Researcher: The target is an SCP domain-containing protein from Rhodobacterales.

Target sequence: MRNLLILAVLALAACQPTPPPAPTISMTQAATPSSSMAALINQQRAANGLGPITEDARLSNASRRHAQDMVANDYFSHRGLNGSDLSSRARAAGYTCVAAENIAWGQRTEADVMTAWMNSPGHRRNILLRDAQQFGIGRFDNHWVMLLGRGC

Starting binder: MDVYTLLYKLSKAFRNNPEIPFYYIQHIYEFDDEESEEAERAELKMALEIAREFIKALKENGITPEKLAEEDPEIGEVEKELEEILEKNK

Predicted starting complex, target first:
Amino acid sequence: MRNLLILAVLALAACQPTPPPAPTISMTQAATPSSSMAALINQQRAANGLGPITEDARLSNASRRHAQDMVANDYFSHRGLNGSDLSSRARAAGYTCVAAENIAWGQRTEADVMTAWMNSPGHRRNILLRDAQQFGIGRFDNHWVMLLGRGC
Amino acid sequence: MDVYTLLYKLSKAFRNNPEIPFYYIQHIYEFDDEESEEAERAELKMALEIAREFIKALKENGITPEKLAEEDPEIGEVEKELEEILEKNK
């Protein structure tokens, strides 16, 4: 029995349900972990003999906030305009053992930014940290921030 | 301003101009060890090469520093600072 399928189609419907409401952004809502970046990171780590790491919402919140700050203030740097660095930003999000940060701008997909980072020796080294246990990923207006953490 | 912010500002100013190449930019965090220093030097070398190519593309499209400064003084200053960094890193 095989088969397949496909097709059916009913073309209907001019009568659509009301659109879902626009997402409401809450200032206190934690970032939802991204499974697509986790798969990409762990494919690269497995290919290099390393164990998997998991997305941590605190690291992803810190990453997203830095991406937002860089957009809002028109700059591209690991050092925030207020003097913050990866450690102080991660601590503000409740994470204390951050180990590394990668940033990028311009790539439109997670796959493209991962490819660019893996083709850069320093960014690749950060992704392949042997004692990393967790990561965070943040994107805003194609600014990308990744944090790697050792767990605490 | 460092080269990464200068390249970002210049690329963003031309992101919708189909005649100007769009360059992606990335930067690693510096660790205080020898592998990181080597990686940062390689990354800086790449950023400088991209900056040279970007400025070359602007000139090839008739966007002179004088014209850029007249049309957008902030971006004209960005381009000037980037050229100064390139001259210092020949």

Modeller: All structures and changes in binding here are computed, not measured.

Researcher: Is the binder predicted to be worse after Y24K+Q26S+H27Y than at the start?

Modeller: Yes, far worse. These binder strand residues originally lie against the target: Y24 on G106 and Q107, Q26 on A104, A116, W117 and H123, and H27 on H78 and I103. The variant has no reliable pose, so its contacts cannot explain the loss.

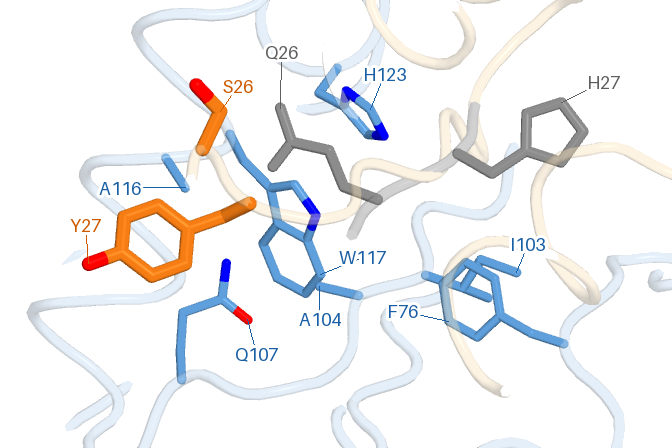
H27Y and Q26S overlaid on the earlier pose near target I103, W117 and H123, with old side chains gray, new ones orange and target residues blue. Here and below, any dashes link polar atoms that lie close in one sampled model; the text follows the consensus of the predictions, so the two can differ.

Researcher: Does T5H+K12H+F31D weaken predicted binding?

Modeller: Yes, and the pose shifts. In the binder's first helix, H5 loses threonine's hold on target Y75 and F76, while H12 trades a salt bridge to target D74 for a hydrogen bond. Loop residue D31 only grazes target A99, a nonpolar contact that probably suits a charge poorly.

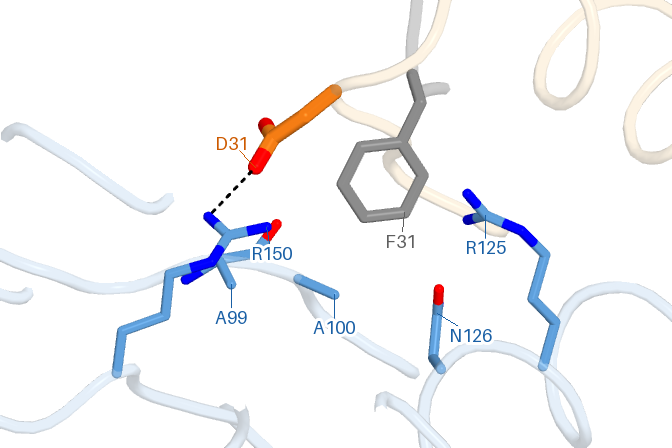
F31D near target A99 and R150.

Researcher: Compare F22L+I25R with the starting binder: which is predicted to bind more tightly?

Modeller: The starting binder. Its loop residue F22 rests on target W105, and its strand residue I25 on target F76. Shrinking one and charging the other may spoil this aromatic contact, but the variant's placement is too uncertain to tell.

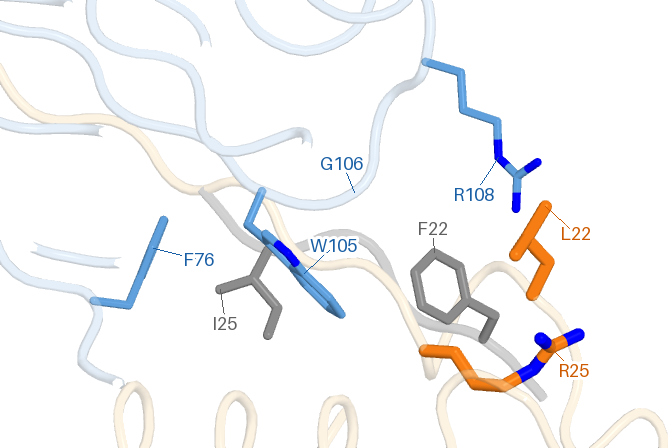
I25R and F22L overlaid on the earlier pose near target F76 and W105.

Researcher: Is the binder expected to be worse after I28A+A39E+A42E?

Modeller: No, better, making this the best design so far. Strand residue A28 still fits against target G122 and H123, and its backbone hydrogen bond moves from target H78 to H123. In the second helix, A39 hardly reached the target, whereas E39 lies against P121 and G122 and forms a salt bridge with R125. That may help, though no mutation is isolated. Binder position 42 makes no lasting contact either way.

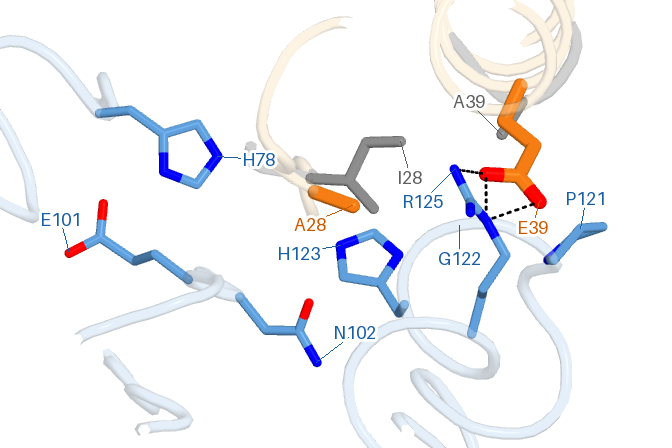
I28A and A39E near target G122, H123 and R125.

Researcher: Does adding T5Y+H27S+A28D make it a weaker binder in the predictions?

Modeller: Yes, weaker. Binder Y5 loses touch with target Y75 and F76. The small S27 gives up histidine's packing on target H78 and I103 and its backbone pairing with I103, while D28 no longer nestles against target G122 and H123. Both helix and strand seem to loosen.

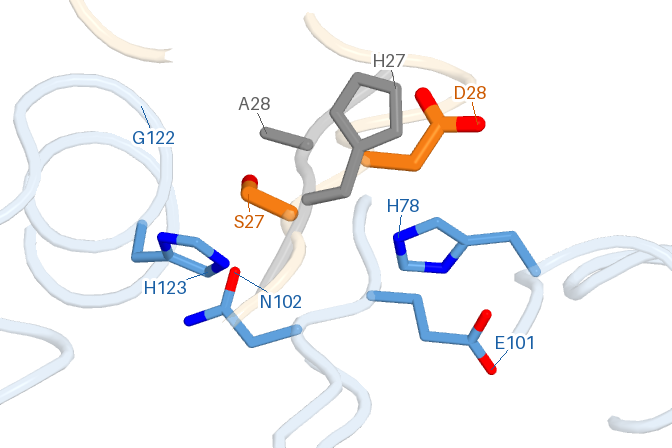
H27S and A28D near target H78 and H123, with the old binder overlaid on the new pose.

Researcher: Which is predicted to bind more tightly, Y24R+F31V or the best design so far?

Modeller: The Y24R+F31V variant, which now carries forward. Binder R24 covers target G106 and Q107 as tyrosine did. Binder F31 lay against target A99 alone, but V31 also reaches L86 and pairs its backbone with A99. Valine favors extended backbones, so it may lengthen the strand pairing, although R24 could also contribute.

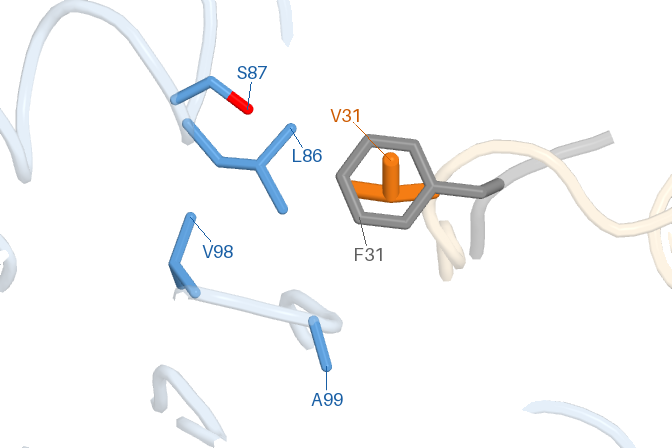
F31V near target L86 and A99.

Researcher: Is the binder predicted to be worse after Y23F+Q26S+H27Y than the best design so far?

Modeller: Yes, much worse. Binder position 23 skims target W105 before and after. S26 loses glutamine's reach to target A116 and W117, including a hydrogen bond to A116's backbone, which may be costly. Y27 keeps histidine's contacts and adds target F76 and S77, so more contact does not guarantee a better prediction.

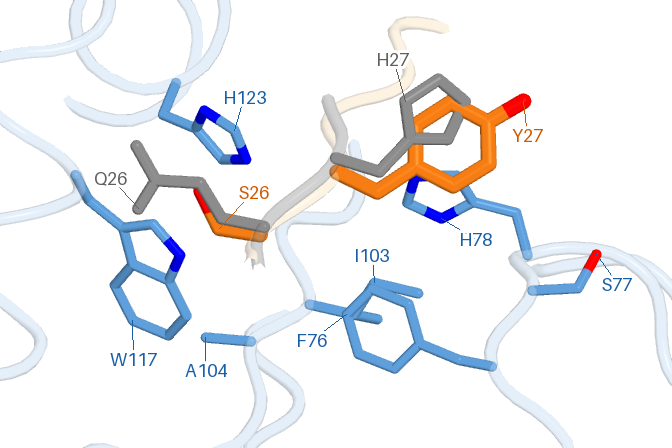
H27Y and Q26S near target F76, H78 and W117, with the old binder overlaid on the new pose.

Researcher: Does R15A+Y23F weaken modelled binding?

Modeller: Yes. Both binder loop positions only brush target W105, before and after, so the contacts leave this loss unexplained.

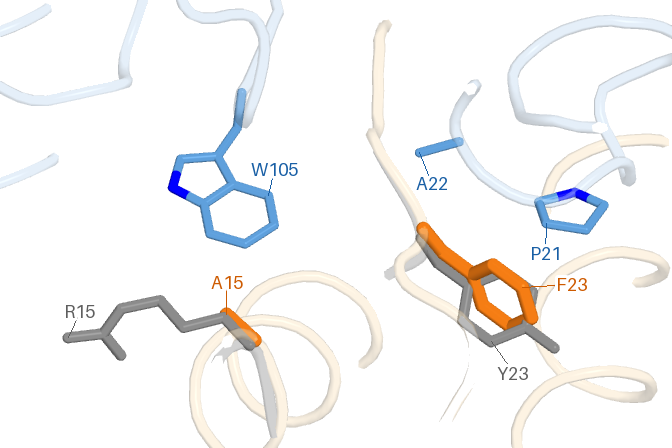
Y23F and R15A near target W105, with the old binder overlaid on the new pose.

Researcher: Compare H27Y+A28P with the best design so far: which is expected to bind more tightly?

Modeller: The best design so far, by a wide margin. Binder Y27 loses its packing and its backbone pairing with target I103. P28 stays against target G122 and H123 but loses alanine's backbone hydrogen bonds. Proline lacks an amide hydrogen and restricts the backbone, so it may distort the strand. Binder T5 also comes away from the target.

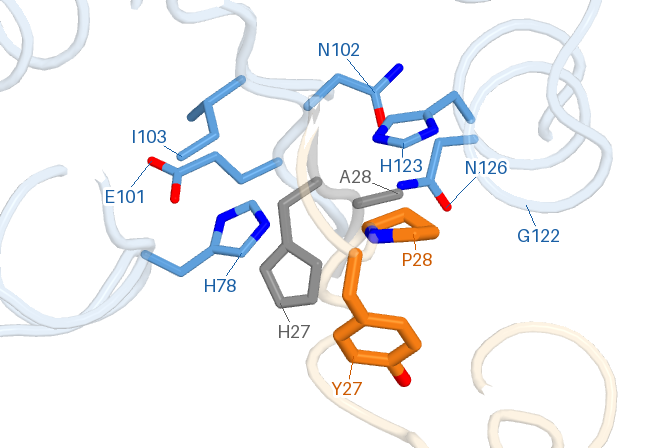
H27Y and A28P near target H78, I103 and H123.

Researcher: Is predicted binding worse after E35D+E43K+E74K?

Modeller: Yes, far worse, with a different pose. In the binder's second helix, the shorter D35 loses glutamate's salt bridge to target R125, and K43 loses a faint contact with target H123. Binder E74 sat near the like-charged target D74, but K74 forms no stable pairing in its place. With the binder repositioned, cause and consequence are hard to separate.

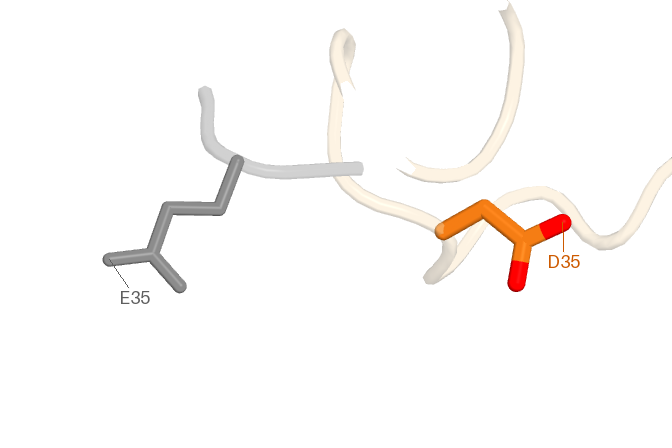
E35D, with the old binder overlaid on the new pose and no target residue close enough to draw.

Researcher: Does S11P+Y23Q+H27F make the binder weaker in the predictions?

Modeller: Yes, much weaker. Binder P11 retains little of serine's contact with target W105, and proline may disturb the first helix, where T5 also lets go. Q23 loses a marginal contact with W105. F27 leans on target F76 instead of H78 and I103, and the backbone pairing with I103 disappears.

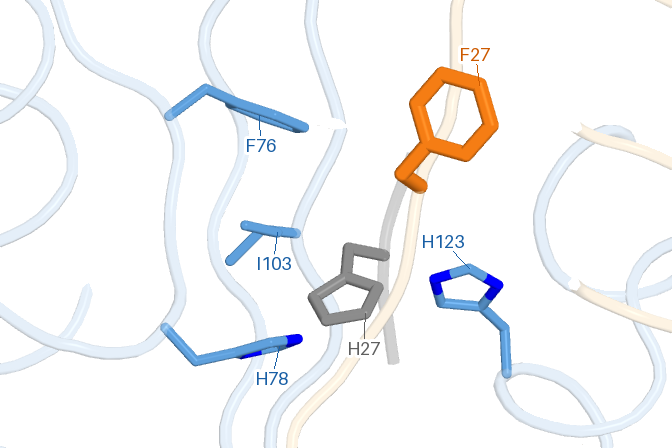
H27F near target F76, H78 and I103.

Researcher: Which has the tighter predicted binding, R15N+E39K+E43D or the best design so far?

Modeller: The best design so far. Binder K39 gains a hydrogen bond to target N126, but puts a positive charge beside target R125, where glutamate formed a salt bridge. Binder E35 loses its bridge to R125 too. Repulsion is a plausible cause, since binder positions 15 and 43 have little or no target contact either way.

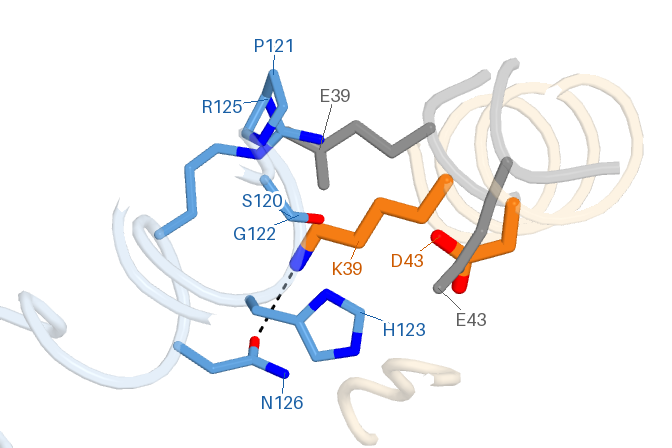
E39K and E43D near target H123, R125 and N126.

Researcher: Is the binder expected to be worse after S11D+F22H+E39L?

Modeller: Yes, worse. Binder D11 replaces packing on target W105 with a hydrogen bond, and H22 largely gives up phenylalanine's contact with target W105 and G106. L39 lies against target P121, G122 and R125 but cannot bond to arginine's charged tip. Polar and nonpolar side chains may each be misplaced here.

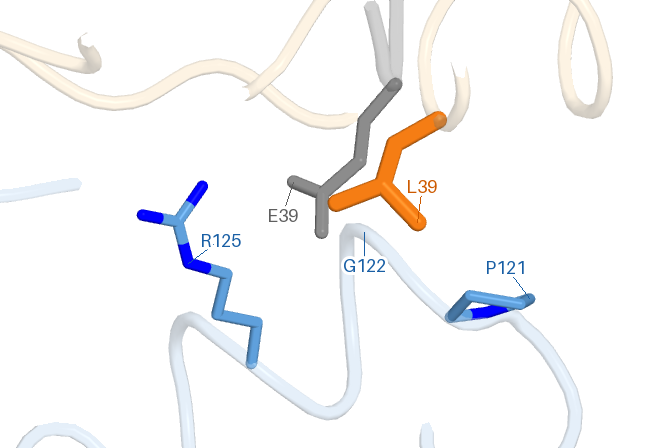
E39L near target P121, G122 and R125.

Researcher: Does Y8L+R15E+E39S weaken predicted binding?

Modeller: No, it strengthens it, and these mutations are kept. In the first helix, L8 gives up tyrosine's contact with target D74 but stays against Y75, F76, W105 and H143, a largely aromatic patch that suits leucine. Binder I25 now reaches W105 too, while E15 just grazes target W105 and N142. Binder S39 hydrogen-bonds to target R125, and the salt bridges from positions 35 and 39 are gone, so they appear dispensable. No single mutation can take the credit.

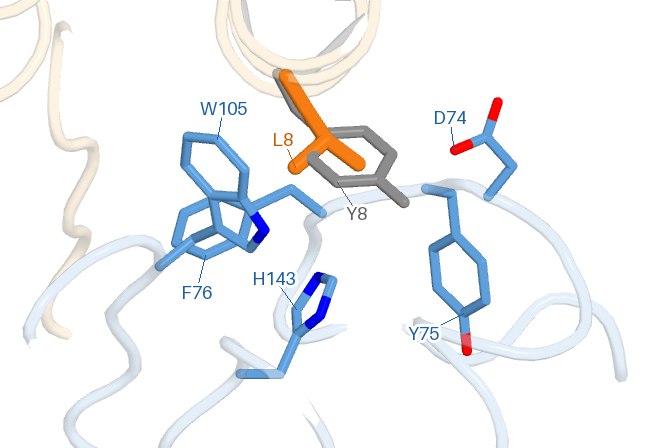
Y8L near target Y75, F76, W105 and H143, with the old binder overlaid on the new pose.

Researcher: Compare K9R+H27Y+A28P with the best design so far: which is predicted to bind more tightly?

Modeller: The best design so far, by a long way. Binder R9 preserves lysine's bonds to target D74. Y27 spreads onto target F76 and S77 but loses backbone pairing with I103, P28 leaves target G122 and H123, and Q26 loses its hydrogen bond to target A116. A distorted strand again seems likely.

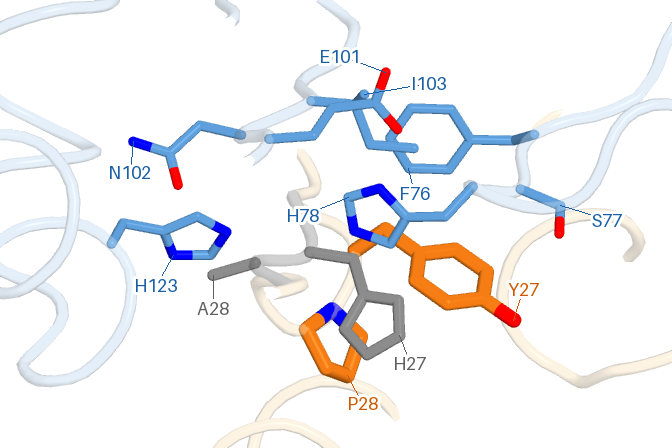
H27Y and A28P near target H78, I103 and H123.

Researcher: Which design is best overall?

Modeller: The one carrying Y8L+R15E+Y24R+I28A+F31V+A39S+A42E relative to the start. It is predicted to bind far better, with a confidently modelled interface.

Final binder: MDVYTLLLKLSKAFENNPEIPFYRIQHAYEVDDEESEESEREELKMALEIAREFIKALKENGITPEKLAEEDPEIGEVEKELEEILEKNK

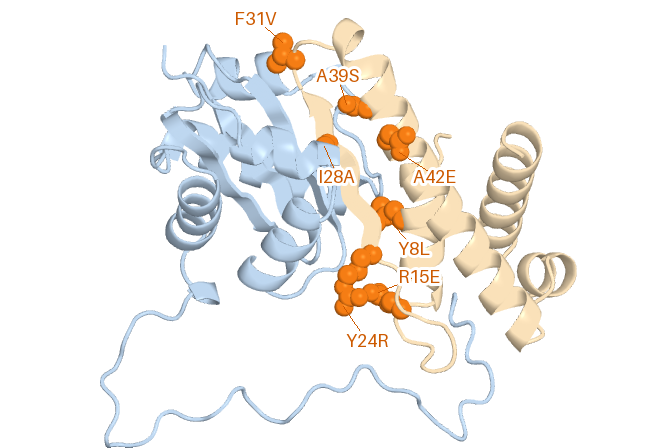
The final complex, with the target pale blue, the binder pale orange and side chains that differ from the start as orange spheres.

Researcher: What does this target want from a binder?

Modeller: The predictions favor an extended binder segment whose positions 25, 27, 29 and 31 pair backbones with target W105, I103, E101 and A99. Along it they favor nonpolar I25, the long polar Q26, histidine at 27, a small alanine at 28 and valine at 31.

The target's aromatic patch around Y75, F76 and W105 suits binder T5, L8, S11 and F22. Target D74 suits the positive binder residues K9 and K12, while target R125 suits acidic or hydrogen-bonding partners such as binder E30 and S39.

The predictions argue against replacing binder H27 with tyrosine, phenylalanine or serine, shortening Q26, putting proline at 11 or 28, or placing lysine beside target R125. Because every mutation came with others, these preferences remain inferences.